The target is a DUF7734 domain-containing protein from an unclassified Picosynechococcus.

Target sequence: MTHQSTDFSRLAKHLEAYTRKYAHEVLLLHLGHGEIEDQIIIFKGFSSSLMQPTDYNPDNPVLAEMPILRIDRLQSPYNPNQPIFLEQNLSLEQMQQYLSDADIC

Starting nanobody, numbered sequentially rather than by an antibody scheme: ELQLVESGGGLVQAGGSLTVSCAASGFTGNVLMQGWSRQAPGKERELVAYIFADGRTFYEDTVKGRFTISRDNAKNTLYLQMNSLKPEDTAMYYCARLERGPLNTMYWGQGTQVTVSG

Structure prediction before any mutation:
Amino acid sequence: MTHQSTDFSRLAKHLEAYTRKYAHEVLLLHLGHGEIEDQIIIFKGFSSSLMQPTDYNPDNPVLAEMPILRIDRLQSPYNPNQPIFLEQNLSLEQMQQYLSDADIC
Amino acid sequence: ELQLVESGGGLVQAGGSLTVSCAASGFTGNVLMQGWSRQAPGKERELVAYIFADGRTFYEDTVKGRFTISRDNAKNTLYLQMNSLKPEDTAMYYCARLERGPLNTMYWGQGTQVTVSG
């Protein structure tokens, strides 16, 4: 449990910074806890919830209760009809390695 | 039957203003995201402005402060107010609508041309 205790606000800012540095990438976060799910789109330093529009706030610790299940890297612009995946089904740990390699965290 | 129809494009002088509109019809799903992209001749389509279901907005850096996205839910119409237009804003402007479903689906309109002359 303590290893999953991620400061989501700090992580979200790092992921936004990644998409600012790599402006042709879109990150799609898939979150879930039990039967509840959300997707967070992150691109060009901006992030937003696609499924919980009134409660999304990267500084709000309530989101820390919904673990990130996987992350997709897509080529901008986001097009779910014909997505161009750079990489699918990244774990949070794999994505954090990319952040570290890019000198973001 | 599902339609996104852009209108309001045209020729405008640099420094001028223009509003483009996107009327949606036939849609029954929950909207996740709506917005505008543009494509200039010989260039890739780029994001311009998006509004999410929670009301948060995104603007491309080159249009921030000059363009404003808004919507009228009663008319099912999306707007892009463009002020302080520059020749670099010349492009076909496409409306986009992302709807929730078993697989989220993005719909595009046919586009409306905006041409900005010096």

All structures and binding effects here are computed, not measured.

I'm worried that L32W, in the binder's CDR1, might wreck binding. Should I be?

Result: Yes, binding is predicted to worsen relative to the starting design. L32 rests against target L50, whereas the tryptophan variant cannot be placed reliably on the target. The double ring may be the wrong size for this spot. The starting design remains the parent, the best design so far and the basis for the next variant.

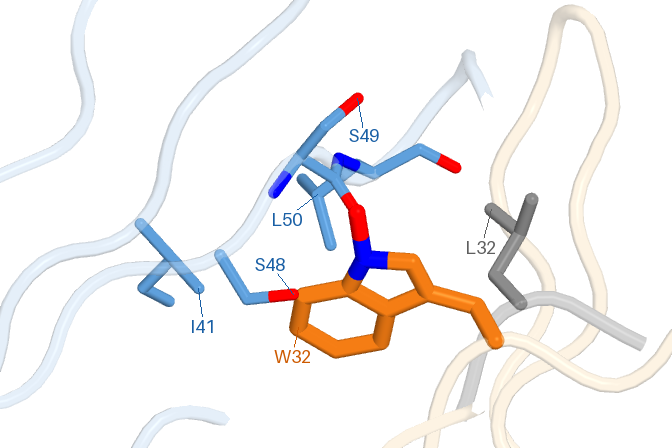
L32W near target I41, S48, S49 and L50, with the old side chain gray, the new one orange and target residues blue. Dashes in these pictures mark polar contacts in a single prediction; the text goes by what most predictions agree on, which may be fewer bonds.

Please excuse the basic question, but what does F58R in CDR2 do to predicted affinity?

Result: It reduces it. F58 lies against target F43, K44 and F46, and no dependable binding arrangement emerges with arginine. The change probably sacrifices aromatic packing while bringing a positive charge close to the target's lysine.

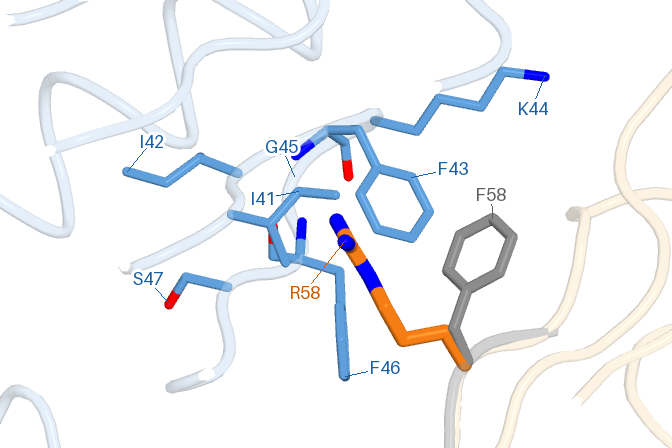
F58R laid onto the parent's pose, with target residues including F43, K44 and F46.

Is the F58M variant a stronger or weaker binder than the parent?

Result: Weaker, by prediction. Methionine is hydrophobic and uncharged, yet this variant's position on the target is also uncertain. That suggests target F43 and F46 prefer a flat ring to a flexible nonpolar chain.

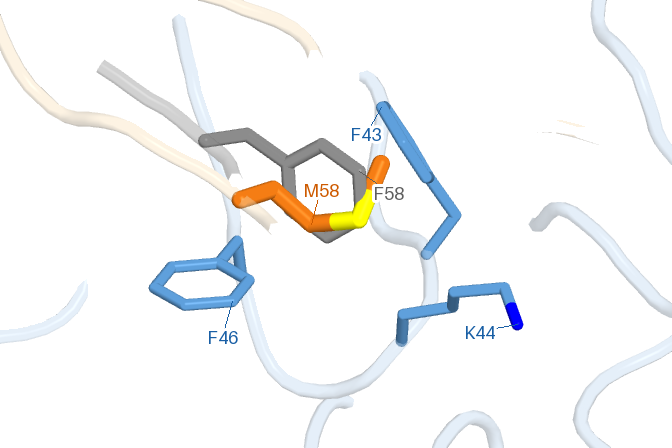
F58M beside target F43, K44 and F46.

Should I worry that R56E in CDR2 might spoil binding?

Result: Yes, binding is expected to weaken. R56 hydrogen-bonds to the backbone of target S47 and leans on target Y56. The variant gives no trustworthy complex, but glutamate's side chain cannot donate a hydrogen bond as arginine's does, which may account for the loss.

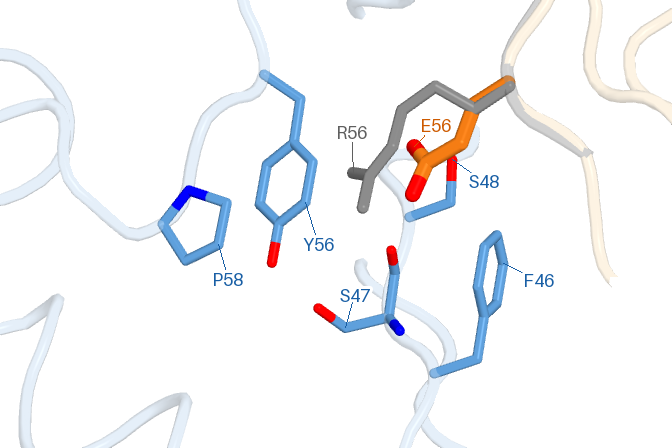
R56E laid onto the parent's pose, near target F46, S47, S48 and Y56.

What does R56F do to affinity for the target?

Result: It lowers the predicted affinity. A ring could in principle pack against target Y56, but it cannot replace arginine's hydrogen bond to target S47, and the binding geometry becomes uncertain. Both replacements point toward a need for a long hydrogen-bond donor.

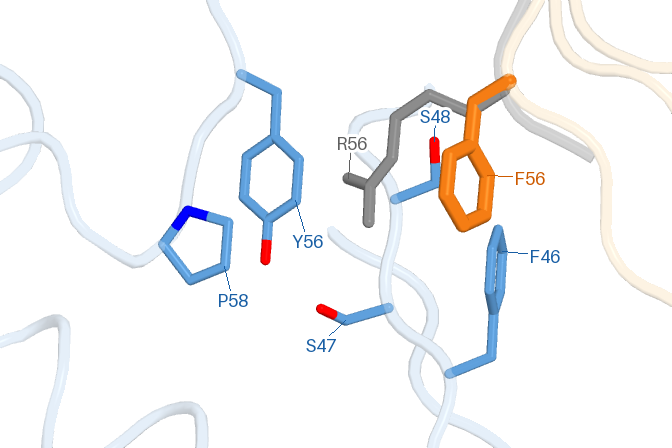
R56F superimposed on the parent's pose, near target F46, S47, S48 and Y56.

Does the F52A variant, changed in CDR2, bind more or less tightly than the parent?

Result: Less tightly, as modelled. F52 sits among target I41, F43, F46, S48 and L50, a largely hydrophobic patch. Alanine's methyl group presumably leaves much of that surface uncovered, and the variant has no well-defined placement.

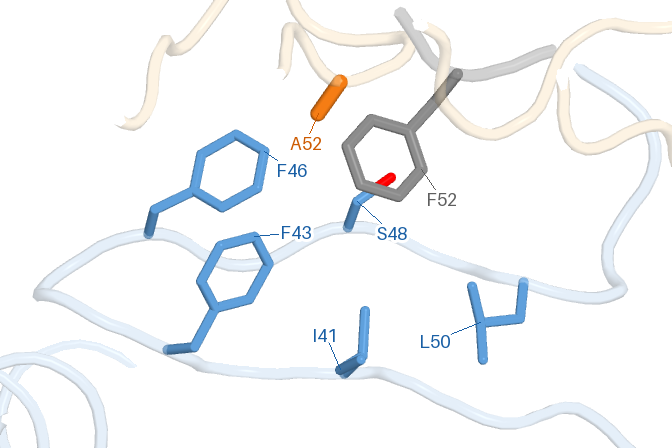
F52A among target I41, F43, F46, S48 and L50.

I'm concerned that F52I might damage binding. Am I right to be?

Result: Yes, the prediction is for weaker binding. Isoleucine retains more hydrophobic bulk than alanine, yet it too yields no reliable complex. Its shorter, branched shape probably cannot cover the patch around target I41, F43 and F46 as the ring does.

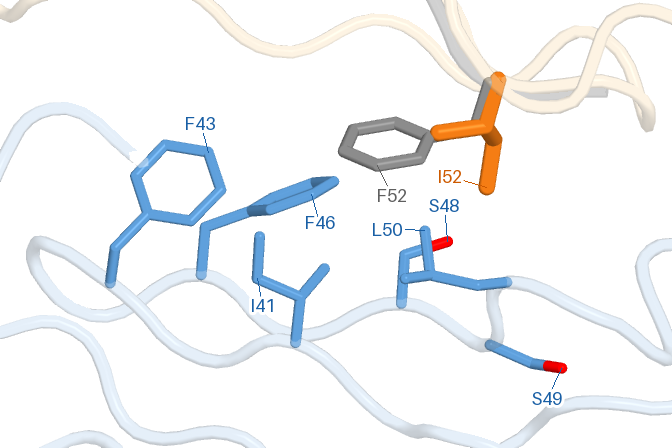
F52I laid onto the parent's pose, near target I41, F43, F46 and L50.

Forgive a simple question, but how does L103G in CDR3 affect affinity?

Result: It raises the predicted affinity greatly, and this variant becomes the parent. L103 has no consistent target contact, and G103 only grazes target Y78 and P80. The gains appear elsewhere: binder N104 now hydrogen-bonds to target Y78 and packs against P80, while binder Y50 meets target F43. Glycine allows backbone angles that leucine disfavors, so it may let the loop settle into a better fit.

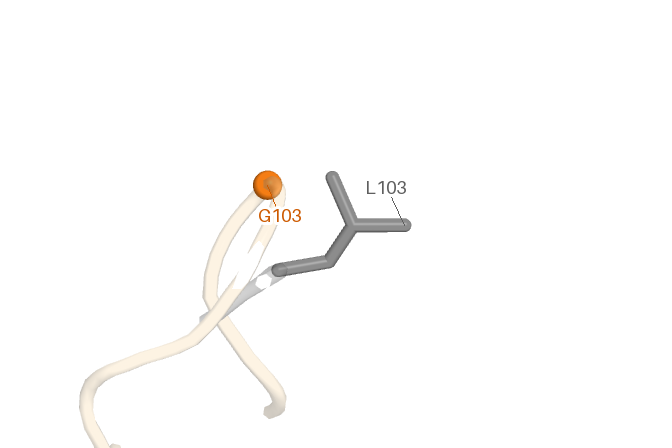
L103G, with no target residue close enough to be drawn.

Is L32A a stronger or weaker binder than this new parent?

Result: Far weaker, by prediction. The parent's L32 contacts target L50, and with alanine the binder's placement is unresolved. Since both a larger and a smaller side chain fare worse, leucine's intermediate size seems to suit this position.

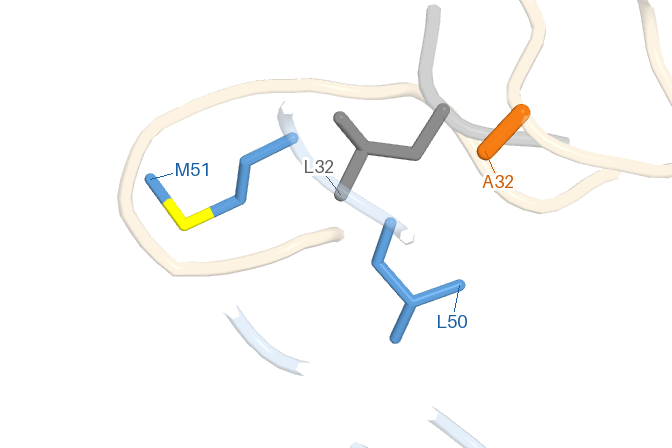
L32A beside target L50 and M51.

Is there reason to fear that G55Y in CDR2 might wreck binding?

Result: No, it seems to leave predicted binding alone. Neither glycine nor tyrosine keeps a steady contact with the target, so the added ring apparently neither helps nor obstructs. The change is not carried forward.

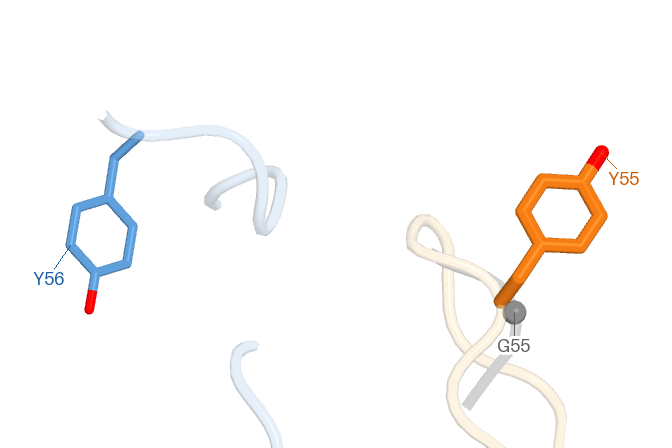
G55Y shown with target Y56.

What does F52I do to affinity now that the parent carries L103G?

Result: It sharply reduces the computed affinity. F52 still covers target I41, F43, F46, S48 and L50 in the parent, and isoleucine again leaves the complex ill-defined. The added CDR3 contacts apparently cannot compensate for losing this ring.

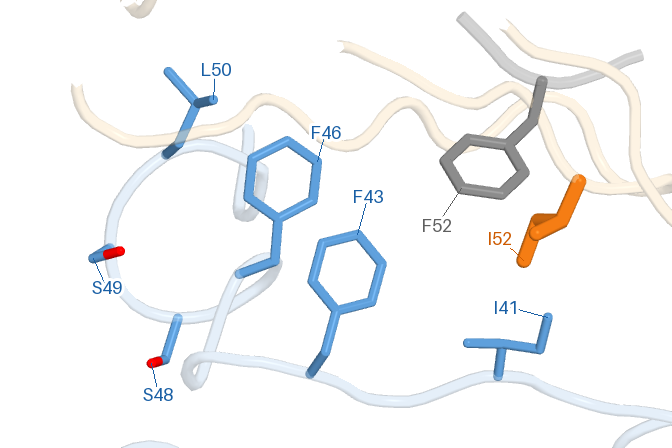
F52I with target I41, F43, F46, S48, S49 and L50.

Is the M106E variant, changed in CDR3, stronger or weaker than the parent?

Result: It is predicted to be much weaker. M106 packs against target P80 and makes a backbone hydrogen bond with target N81, while the variant has no credible docking position. Glutamate has the same backbone, so the likelier problem is a charged group against proline's nonpolar ring.

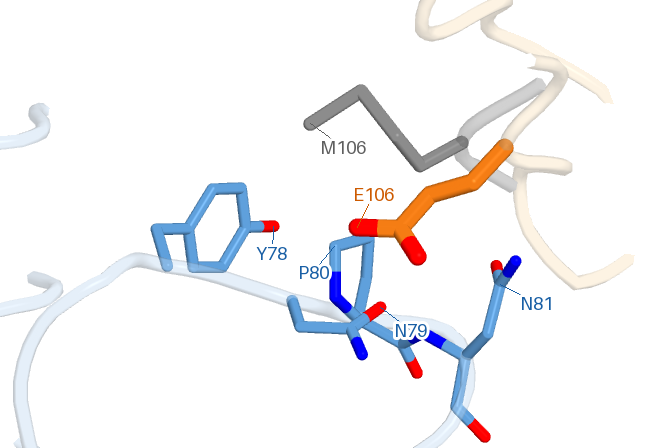
M106E laid onto the parent's pose, near target Y78, N79, P80 and N81.

I'm uneasy that N104M in CDR3 might hurt binding. Should I be?

Result: Yes, modelled binding worsens. N104 hydrogen-bonds to target Q39 and Y78 and rests on P80, whereas methionine packs against target Q39, L50 and M51. Binder Y50 also loses contact with target F43, and binder L98 with target Y78, although binder D54 gains a hydrogen bond to target S48. The new packing seems a poor exchange for the amide's hydrogen bonds, which may hold the loop in position.

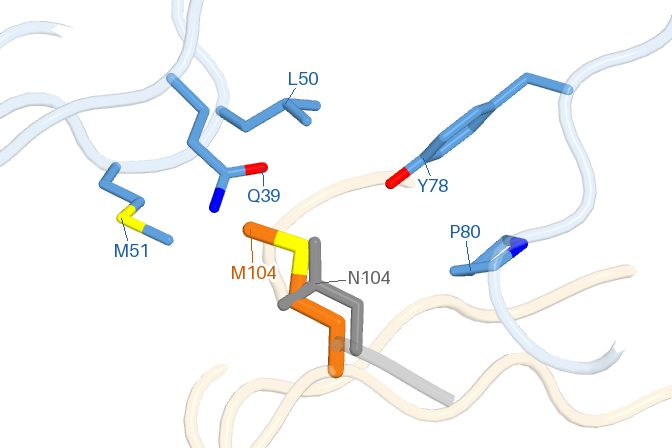
N104M among target Q39, L50, M51, Y78 and P80.

Pardon the elementary question, but what does F52Q do to affinity?

Result: It causes a large predicted drop. A polar amide replaces the ring lying against target I41, F43, F46 and L50, and no convincing bound arrangement remains. Together with alanine and isoleucine, glutamine suggests that this patch needs a broad aromatic surface.

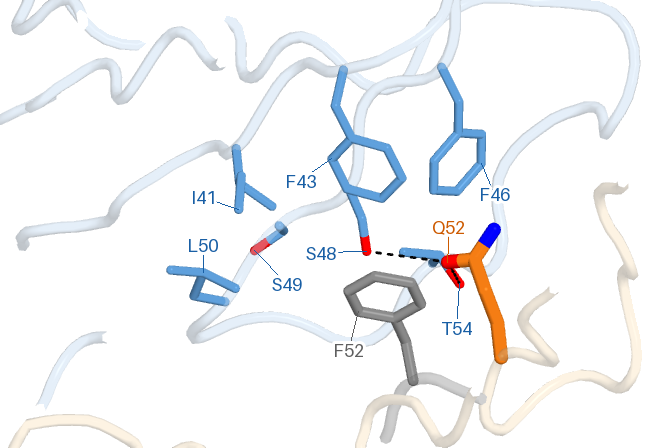
F52Q with target residues including I41, F43, F46 and L50.

Does T105S in CDR3 make a stronger or weaker binder than the parent?

Result: Weaker, as computed. Threonine and serine both just brush target P80 and N81, so the contacts do not explain the difference. Threonine's branched side chain may help shape the loop.

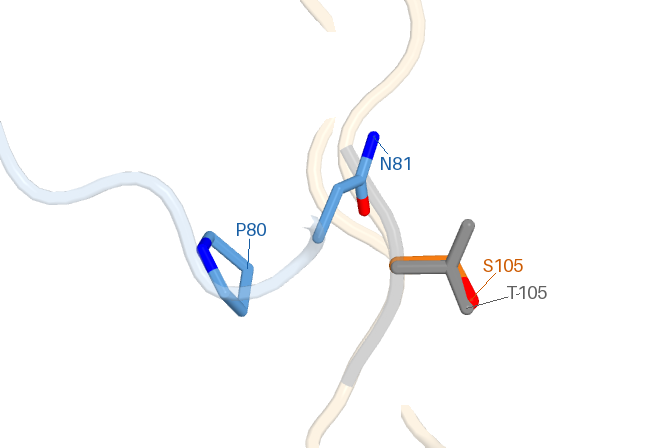
T105S beside target P80 and N81.

Should I be worried about what R100S in CDR3 does to binding?

Result: Yes, binding is predicted to decline. R100 lies against target M51, while serine makes no lasting target contact. Binder D54 picks up a contact with target T54, but that appears not to make up for the lost reach of arginine's long chain.

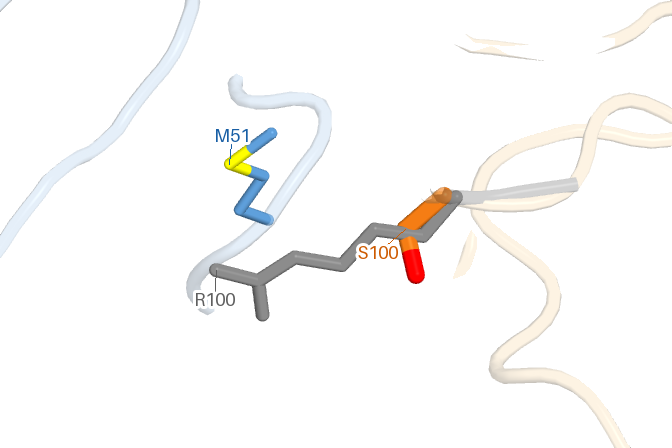
R100S beside target M51.

What effect does F58W have on affinity for the target?

Result: It raises the predicted affinity, and the change joins L103G in the parent. Tryptophan meets the same target F43, K44 and F46 as phenylalanine, probably with more aromatic surface. That fits the poorer showing of arginine and methionine here. The gain comes despite the loss of a salt bridge between the binder's framework residue E60 and target K44.

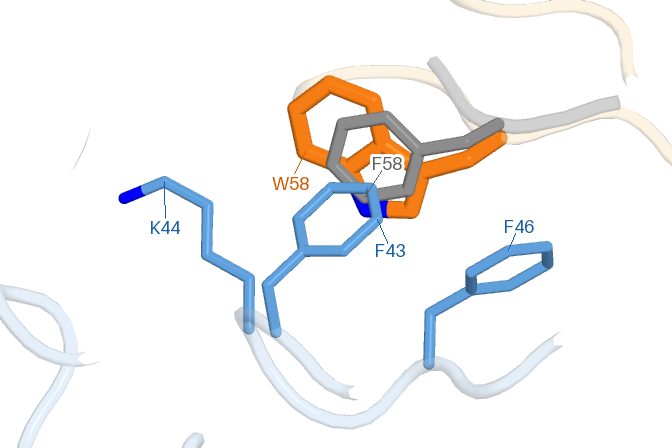
F58W beside target F43, K44 and F46.

Is the D54N variant, changed in CDR2, a stronger or weaker binder than the updated parent?

Result: Stronger, by prediction, so D54N is carried forward too. D54 only skims target S48 and Q52, whereas N54 hydrogen-bonds to target S48. Asparagine is about the same size but neutral, and can donate as well as accept hydrogen bonds, which may make it easier to settle against the target.

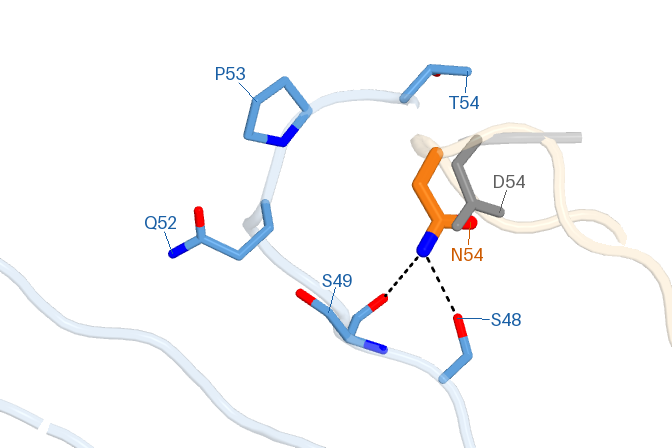
D54N near target S48, S49, Q52, P53 and T54.

I'm worried that L32A might wreck binding in this parent. Should I be?

Result: Yes, binding is predicted to be far worse. A32 still touches target L50 as leucine does, but binder Y50 loses its packing against target F43, and binder R100 loses the salt bridge it makes to target E37 in this parent. Leucine's bulk may therefore help seat the wider interface.

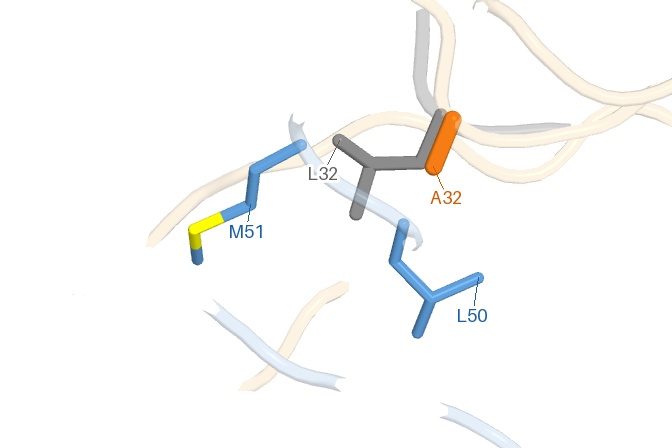
L32A shown with target L50 and M51.

The best design overall carries D54N, F58W and L103G. It is predicted to bind far better than the starting design, and its interface is modelled with confidence.

Final sequence: ELQLVESGGGLVQAGGSLTVSCAASGFTGNVLMQGWSRQAPGKERELVAYIFANGRTWYEDTVKGRFTISRDNAKNTLYLQMNSLKPEDTAMYYCARLERGPGNTMYWGQGTQVTVSG

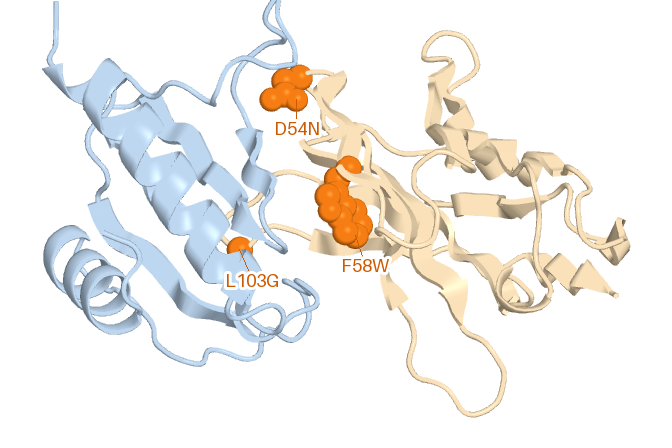
The whole final complex, with the target pale blue, the binder pale orange and the side chains that differ from the start as orange spheres.

Against this target, the predictions favor aromatic side chains over the strands bearing target I41, F43 and F46. On the binder, that means phenylalanine at 52 and an aromatic at 58, preferably tryptophan, with L47 and Y50 also packing against target F43. Binder position 32 does best with a medium-sized leucine against target L50.

Around this hydrophobic center, they favor well-placed polar groups: binder N54 bonding to target S48, binder R56 to the backbone of target S47, and binder N104 to target Q39 and Y78. Binder R100 supplies the length to reach target M51 and the charge to pair with target E37. Target P80 is met by the binder's nonpolar L98 and M106, in a CDR3 that fares better with glycine at 103 and threonine at 105, possibly because of the shape they give it.

On the binder, the predictions argue against removing the rings at 52 or 58, making 32 much larger or smaller, giving up the hydrogen-bonding side chains at 56 or 104, shortening 100, or putting a negative charge at 106.